Interviewer: The binder covers a mostly loop-built surface of a bacterial MIP18 family-like domain-containing protein, whose sequence is: MADIEKIKQSLKEVIDPEIGMNVVDLNMIKDIEITNDVVKVKMVLTVPGCPLAAFLKEEVKRKTEEVSEGKKVTVEMLDEKWVPPNF

The starting nanobody, numbered sequentially like the target, is: QVQLVESGGGLVQAGGSLRLSCAASGYTDSIRIVGWFRQAPGKEREGVAAMILRYDYPLYADSVKGRFTISRDKGKNTVYLQMDSLKPEDTATYYCAAYRPINLHKLSIQWGQGTQVTVSS

The two are predicted to dock like this:
């Protein structure tokens, strides 16, 4: 049973190495859309052009797949700027 | 364990400039982000500018972009906010904030005492 809360909990295991904190609590995960066949995760990076962008994208995809019950997972990188929590 | 001291506030006429400083001391190696916030009377505290220290990467609120510049002096553990083209609506108490991860799930935010900026017409 895939749901947004299970996906968020799984994504708390993905650590942004630049800040040292998980991507969910850093507010890097902007949206999670679940359809019958697909889970789409929309996210931002803390720094544009981050050299670890591909690594973070793959980690988000992998951790989402672990709890998505065989649905296809896509990860979309948004152009919007990240801001720190409580900004 | 981290102490932040802001300085550089004051009274300035519209169109003028001020430079705020935020000096950090204590357990500073854990700081990952330094932010500047402001609070005007009767309003909520709002973010103004921040720097992600690993890359000296600046972030700005839209209301100050192009007028304010955040920078730092790594040797002095000091972050600056250069405020140019000041407007009366920039009048507020300005706070420095340091973001430190205390574990993989939580950032601690340490605040300074604040420094007053007053921009007269």
């Amino acid at each position: 049973m895939a749901d947004i809360e299970k996906i968020k909990q799984s994504l708390k295991e993905v650590i942004d190495p630049e800040i040292g904190m998980n991507v969910v609590d850093l507010n890097m995960i902007k949206d999670i859309e679940i359809t019958n066949d697909v889970v789409k995760v929309k996210m931002v990076l803390t720094v544009p052009g981050c050299p670890l962008a591909a690594f973070l994208k793959e980690e988000v995809k992998r951790k989402t797949e672990e709890v998505s019950e065989g649905k296809k997972v896509t990860v979309e990188m948004l152009d919007e700027k990240w801001v720190p929590p409580n900004f | 364990q981290v102490q932040l001291v802001e300085s550089g506030g004051g009274l300035v006429q519209a169109g003028g400039s001020l430079r705020l400083s935020c000096a950090a001391s204590g357990y500073t190696d854990s700081i990952r982000i330094v932010g500047w916030f402001r609070q005007a009377p009767g309003k909520e505290r709002e973010g103004v500018a921040a720097m992600i220290l690993r890359y000296d990467y600046p972030l700005y609120a839209d209301s100050v972009k192009g007028r304010f510049t955040i920078s730092r002096d790594k040797g002095k553990n000091t972050v600056y906010l250069q405020m140019d083209s000041l407007k009366p609506e920039d009048t507020a108490t300005y706070y420095c904030a340091a973001y430190r991860p205390i574990n993989l799930h939580k950032l601690s935010i340490q605040w300074g005492q604040g420094t007053q900026v007053t921009v007269s017409s």

How do they meet?

Designer: The nanobody's binding loops, the CDRs, face target stretches around Ile19, Val47 and Pro84. All structures and binding outcomes here are predictions, with no measured affinities behind them.

Interviewer: Each variant mutates the incumbent, the best nanobody so far. What about R32E, I33N, L104P and L107K?

Designer: They come out far behind in the prediction, with no reliable pose. The original side chains rest on target Ile15, Ile19 and Met21. Polar replacements may suit that greasy patch poorly, and proline cannot donate a backbone hydrogen bond to target Asn22.

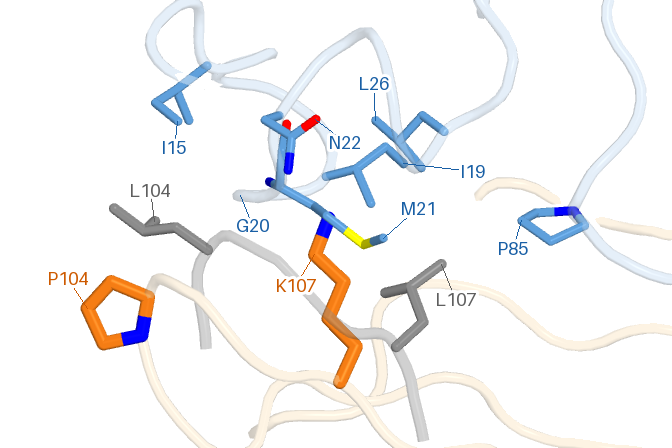
L107K and L104P, overlaid on the earlier pose near target Ile15, Met21 and Asn22, with old side chains gray, new ones orange and target residues blue. Here and below, any dashes link polar atoms that lie close in one sampled model; some don't hold up in repeat predictions, and the text doesn't count them.

Interviewer: And R54Y with N103S?

Designer: The prediction is about level, so the incumbent stays. Tyrosine lies against target Glu18 as arginine does, and position 103 only grazes the target either way.

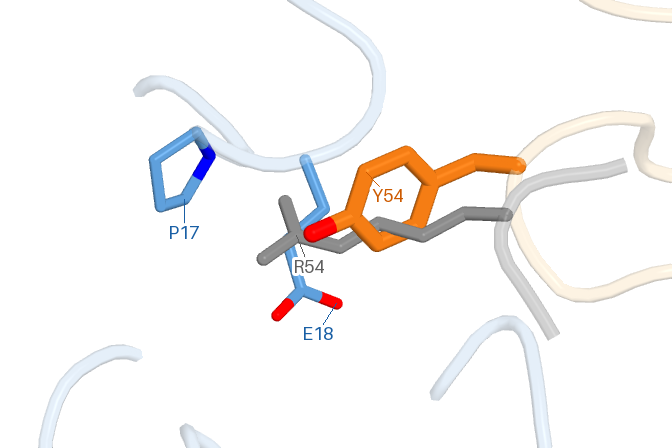
R54Y beside target Pro17 and Glu18.

Interviewer: What do I33M, A50S, L59F and L104T do?

Designer: They bring a predicted loss. Phe59 reaches more of the target's tail, but Met33 loses target Ile19 and Ser50 slackens against target Phe87. Weaker nonpolar packing may be responsible.

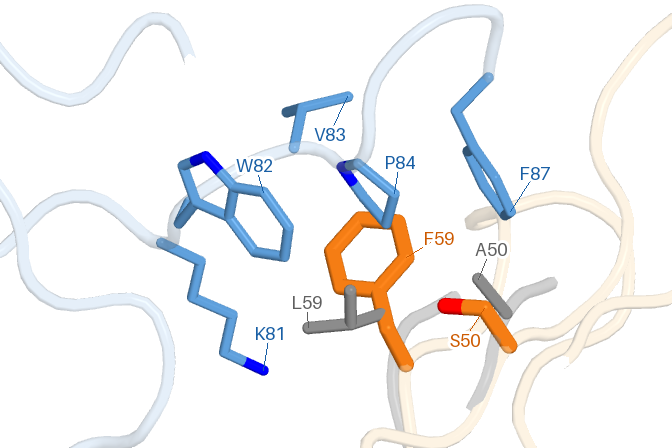
L59F and A50S near target Trp82, Pro84 and Phe87.

Interviewer: How about Y99S and P101L in CDR3?

Designer: That variant is far less likely to bind, by the model, and has no dependable pose. Tyr99 covers target Pro84 and Pro85 and hydrogen-bonds to the latter's backbone, which serine is probably too short to do. Binder Pro101 only brushes the target.

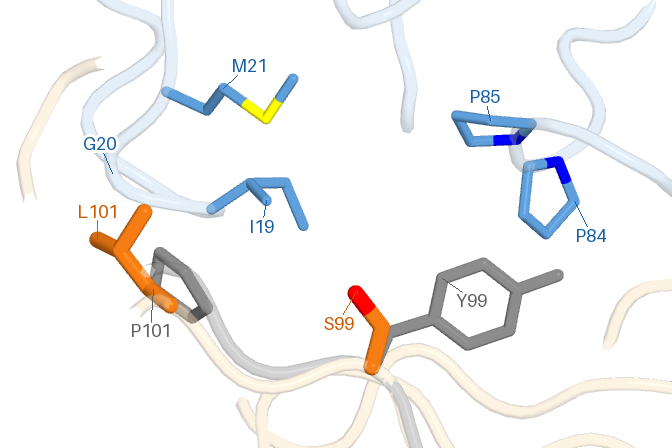
P101L and Y99S, overlaid on the earlier pose near target Gly20, Pro84 and Pro85.

Interviewer: And L107Y with I109V?

Designer: A large predicted loss. Tyr107 keeps target Met21 and Pro85 and adds Asp25, but the shorter Val109 leaves target Asn86. Binder Leu104 also loses its backbone pairing with target Asn22, so the ring may be displacing CDR3.

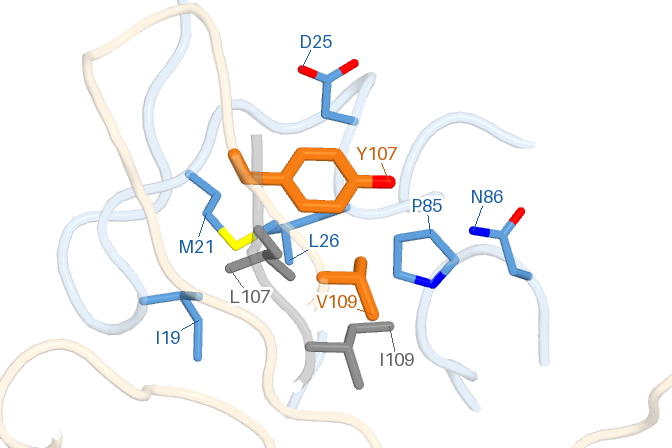
L107Y and I109V near target Met21, Asp25, Pro85 and Asn86.

Interviewer: What about Y55I alone, in CDR2?

Designer: It comes out ahead in the prediction and becomes the incumbent. Isoleucine keeps the packing on target Val47 but gives up tyrosine's hydrogen bond to Glu18. That bond appears dispensable, and a compact nonpolar side chain may fit better.

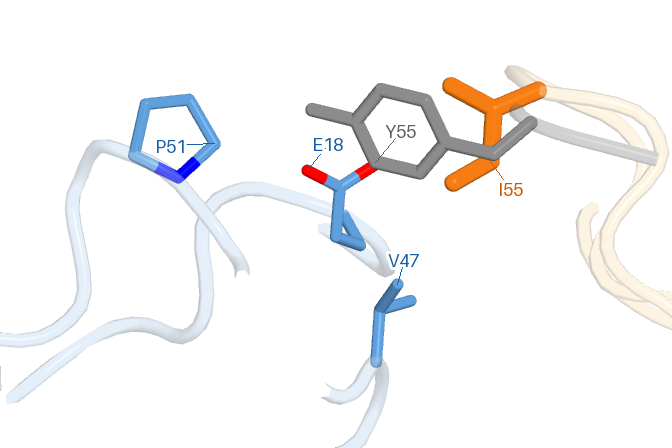
Y55I near target Glu18 and Val47.

Interviewer: Then A50G and Y99L?

Designer: They fall far behind in the prediction, without a trustworthy pose. Glycine removes a methyl group near target Phe87, while leucine lacks Tyr99's ring for the target prolines and its hydroxyl for hydrogen bonding.

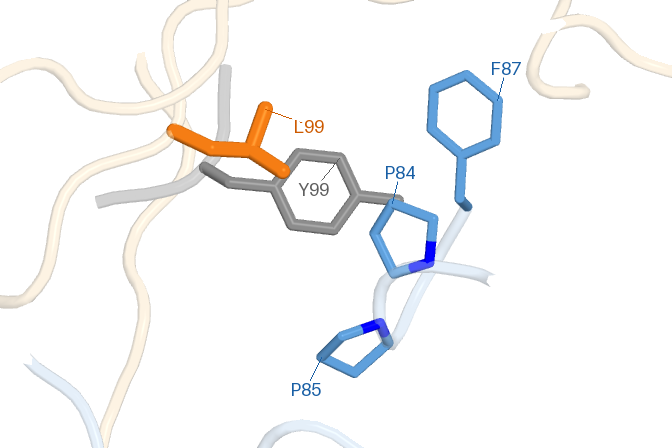
Y99L near target Pro84, Pro85 and Phe87.

Interviewer: How does R54E fare with L107Y?

Designer: Binding is much less likely, by the model, and no pose is convincing. Arg54 now hydrogen-bonds to the backbone of target Pro17 and Glu18. Glutamate cannot donate those bonds and may repel Glu18, though replacing Leu107 over target Met21 could also be responsible.

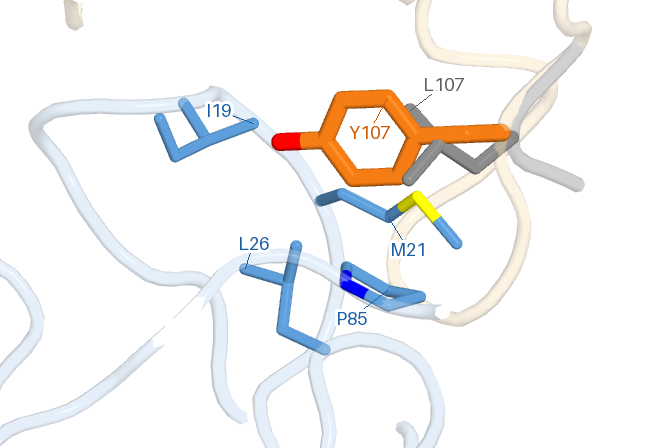
L107Y, overlaid on the earlier pose near target Met21 and Pro85.

Interviewer: And R54K with R100L?

Designer: A predicted gain, and both are carried forward. Lysine keeps the positive charge beside target Glu18 and the bond to Pro17's backbone. Leu100 skims target Met21, where arginine has no lasting contact. These small shifts don't clearly explain the gain.

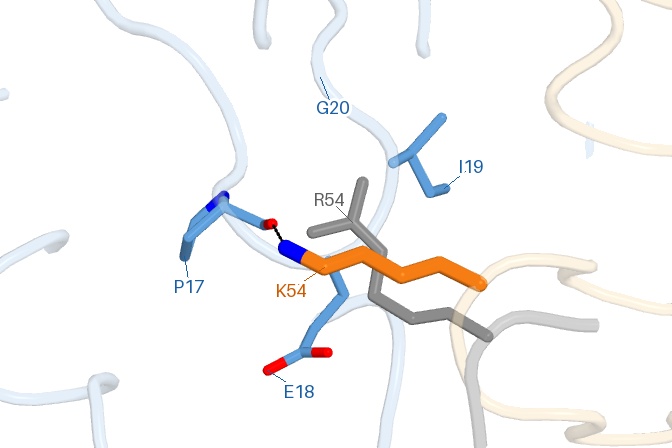
R54K beside target Pro17 and Glu18.

Interviewer: What happens with K54W, Y57L, L107M and I109M?

Designer: The variant lands far behind in the prediction, with its placement uncertain. Tryptophan replaces the lysine bonded to target Pro17, Tyr57's ring leaves target Val47 and Pro48, and flexible methionines replace branched side chains on target Met21 and Asn86. Any of these could matter.

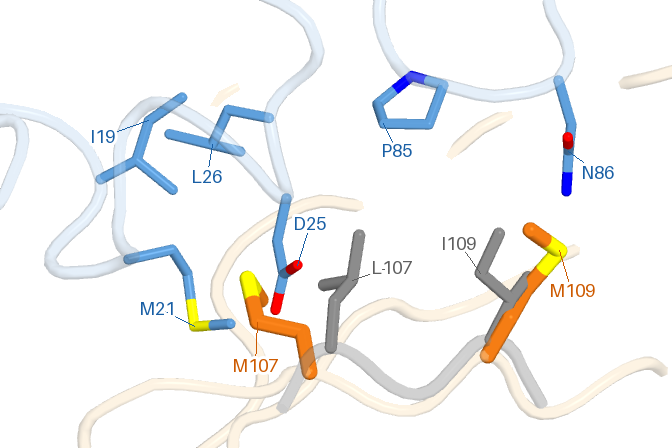
L107M and I109M, overlaid on the earlier pose near target Met21, Pro85 and Asn86.

Interviewer: And I52M with L100W?

Designer: The predicted loss is large. Met52 keeps target Trp82 but trades Ile19 for Val47, while Trp100 finds no stable contact. Binder Arg32 also loses its bond to target Ile19's backbone, suggesting a loosened hold on that loop.

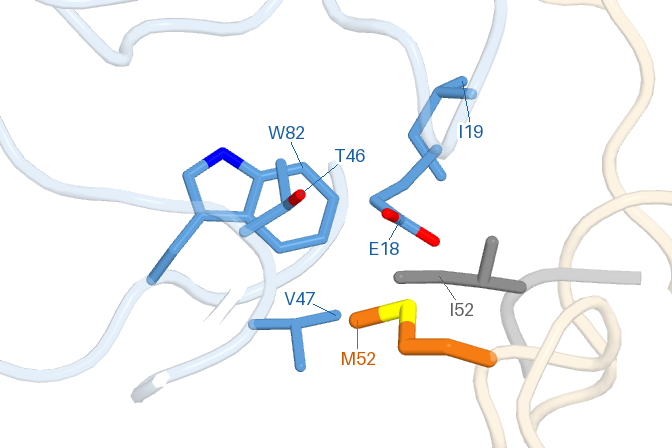
I52M among target Ile19, Val47 and Trp82.

Interviewer: What of S30T and H105G?

Designer: This pair is more likely to bind, by the model, and joins the incumbent. Position 30 stays off the target. Gly105 keeps histidine's backbone bond to target Asn22 and adds a backbone-to-backbone one. Glycine's flexibility may allow that approach, though neither mutation appears alone.

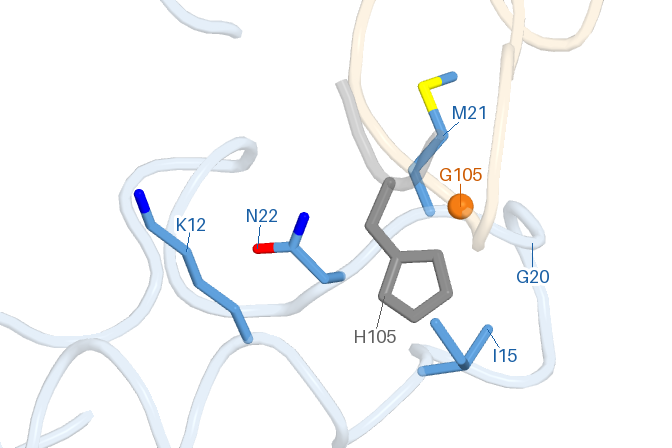
H105G near target Met21 and Asn22.

Interviewer: And P101L by itself?

Designer: The prediction is essentially unchanged, so the incumbent stands. Leucine keeps target Met21 and adds Gly20, to no evident benefit. This tolerance suggests Y99S drove the earlier loss when the two came together, although the background differs.

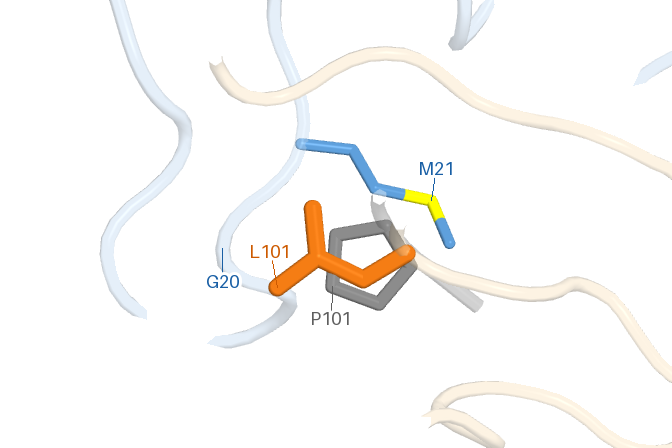
P101L beside target Gly20 and Met21.

Interviewer: How about I33E, L59Q, L104K and K106R?

Designer: They are far less likely to bind, by the model, and yield no credible pose. Ile33 rests on target Ile19, and Leu59 on target Trp82 and Pro84, so polar replacements probably cost hydrophobic packing. Binder positions 104 and 106 make only glancing contact beforehand.

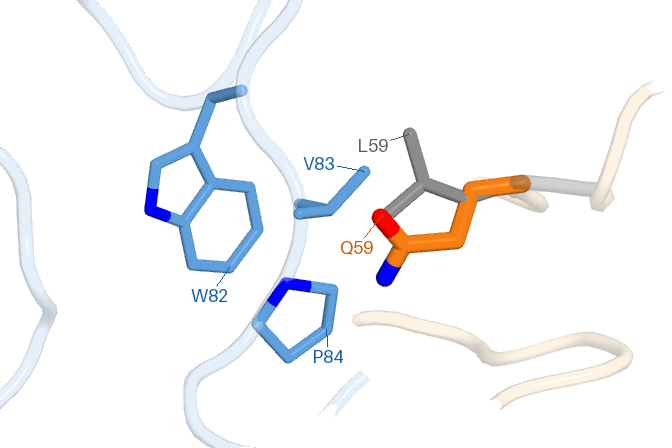
L59Q, overlaid on the earlier pose near target Trp82 and Pro84.

Interviewer: And L59I, P101L, I102G and L104G?

Designer: They come out ahead in the prediction, giving a new incumbent. Ile59 keeps target Trp82 and Pro84 and adds Phe87, Leu101 stays on target Met21, and the glycines replace side chains with little or no contact. Binder Ala50 gains target Pro84, and binder Leu107 gains target Leu26. Snugger packing may help, but no single mutation can take the credit.

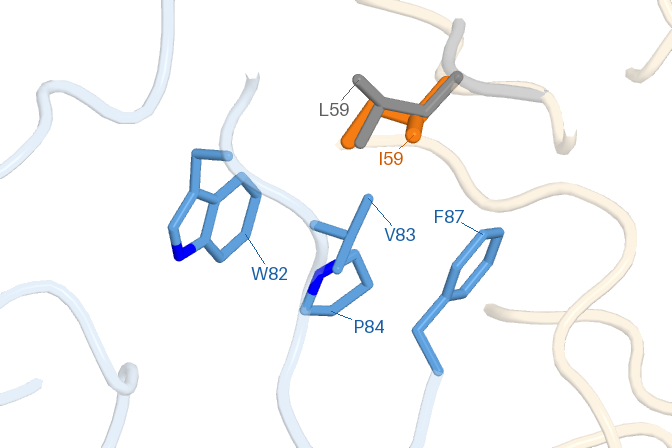
L59I against target Trp82, Pro84 and Phe87.

Interviewer: What about Y99E and G105Y?

Designer: A large predicted loss, with no clear pose. Glutamate puts a charge where Tyr99 covers the target prolines, and tyrosine at 105 may hinder the backbone pairing with target Asn22.

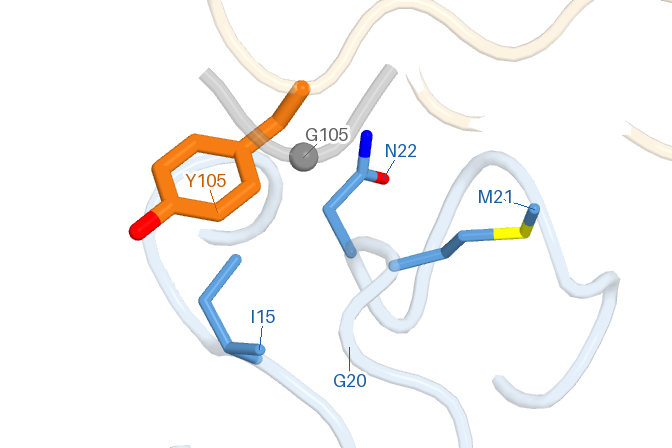
G105Y, overlaid on the earlier pose near target Met21 and Asn22.

Interviewer: And A50W with Y99L?

Designer: These finish far behind in the prediction, lacking a reliable pose. Tryptophan may crowd the space Ala50 fills against target Pro84 and Phe87, and leucine removes Tyr99's ring and its bond to target Pro85.

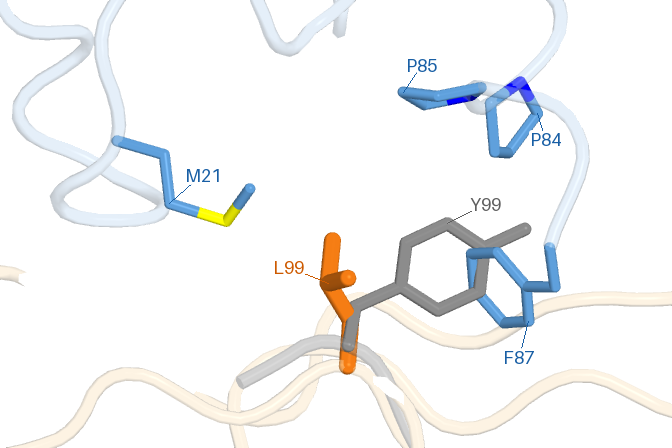
Y99L near target Pro84, Pro85 and Phe87.

Interviewer: Which design is best overall?

Designer: The one carrying S30T, R54K, Y55I, L59I, R100L, P101L, I102G, L104G and H105G. It comes out far ahead of the start in the prediction, with a confidently modelled interface: QVQLVESGGGLVQAGGSLRLSCAASGYTDTIRIVGWFRQAPGKEREGVAAMILKIDYPIYADSVKGRFTISRDKGKNTVYLQMDSLKPEDTATYYCAAYLLGNGGKLSIQWGQGTQVTVSS

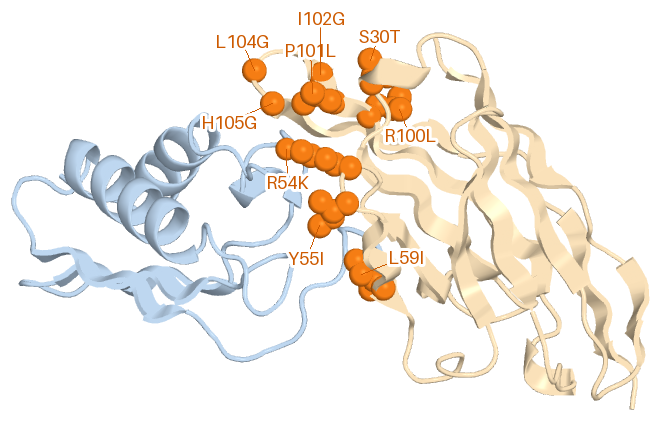
The final complex, with the target pale blue, the binder pale orange and side chains that differ from the start as orange spheres.

Interviewer: So what does this target want from a binder?

Designer: The predictions favor nonpolar cover for two patches. On the target's tail, from Trp82 to Phe87, that means binder Phe37, a small Ala50, a branched Ile59 and Tyr99, with its hydrogen bond to target Pro85. Around target Ile19 and Met21, it means binder Ile33, Ile52 and Leu107, alongside Arg32.

At the edges, they favor binder Lys54 and a compact Ile55 by target Glu18, Tyr57 on target Val47 and Pro48, and Gly105 pairing with target Asn22's backbone.

They disfavor variants that replace Tyr99 or Leu107, put polar groups at 33 or 59, acid at 54, or bulk at 50 or 105. Those warnings all come from combined mutations, so each position's share remains an inference.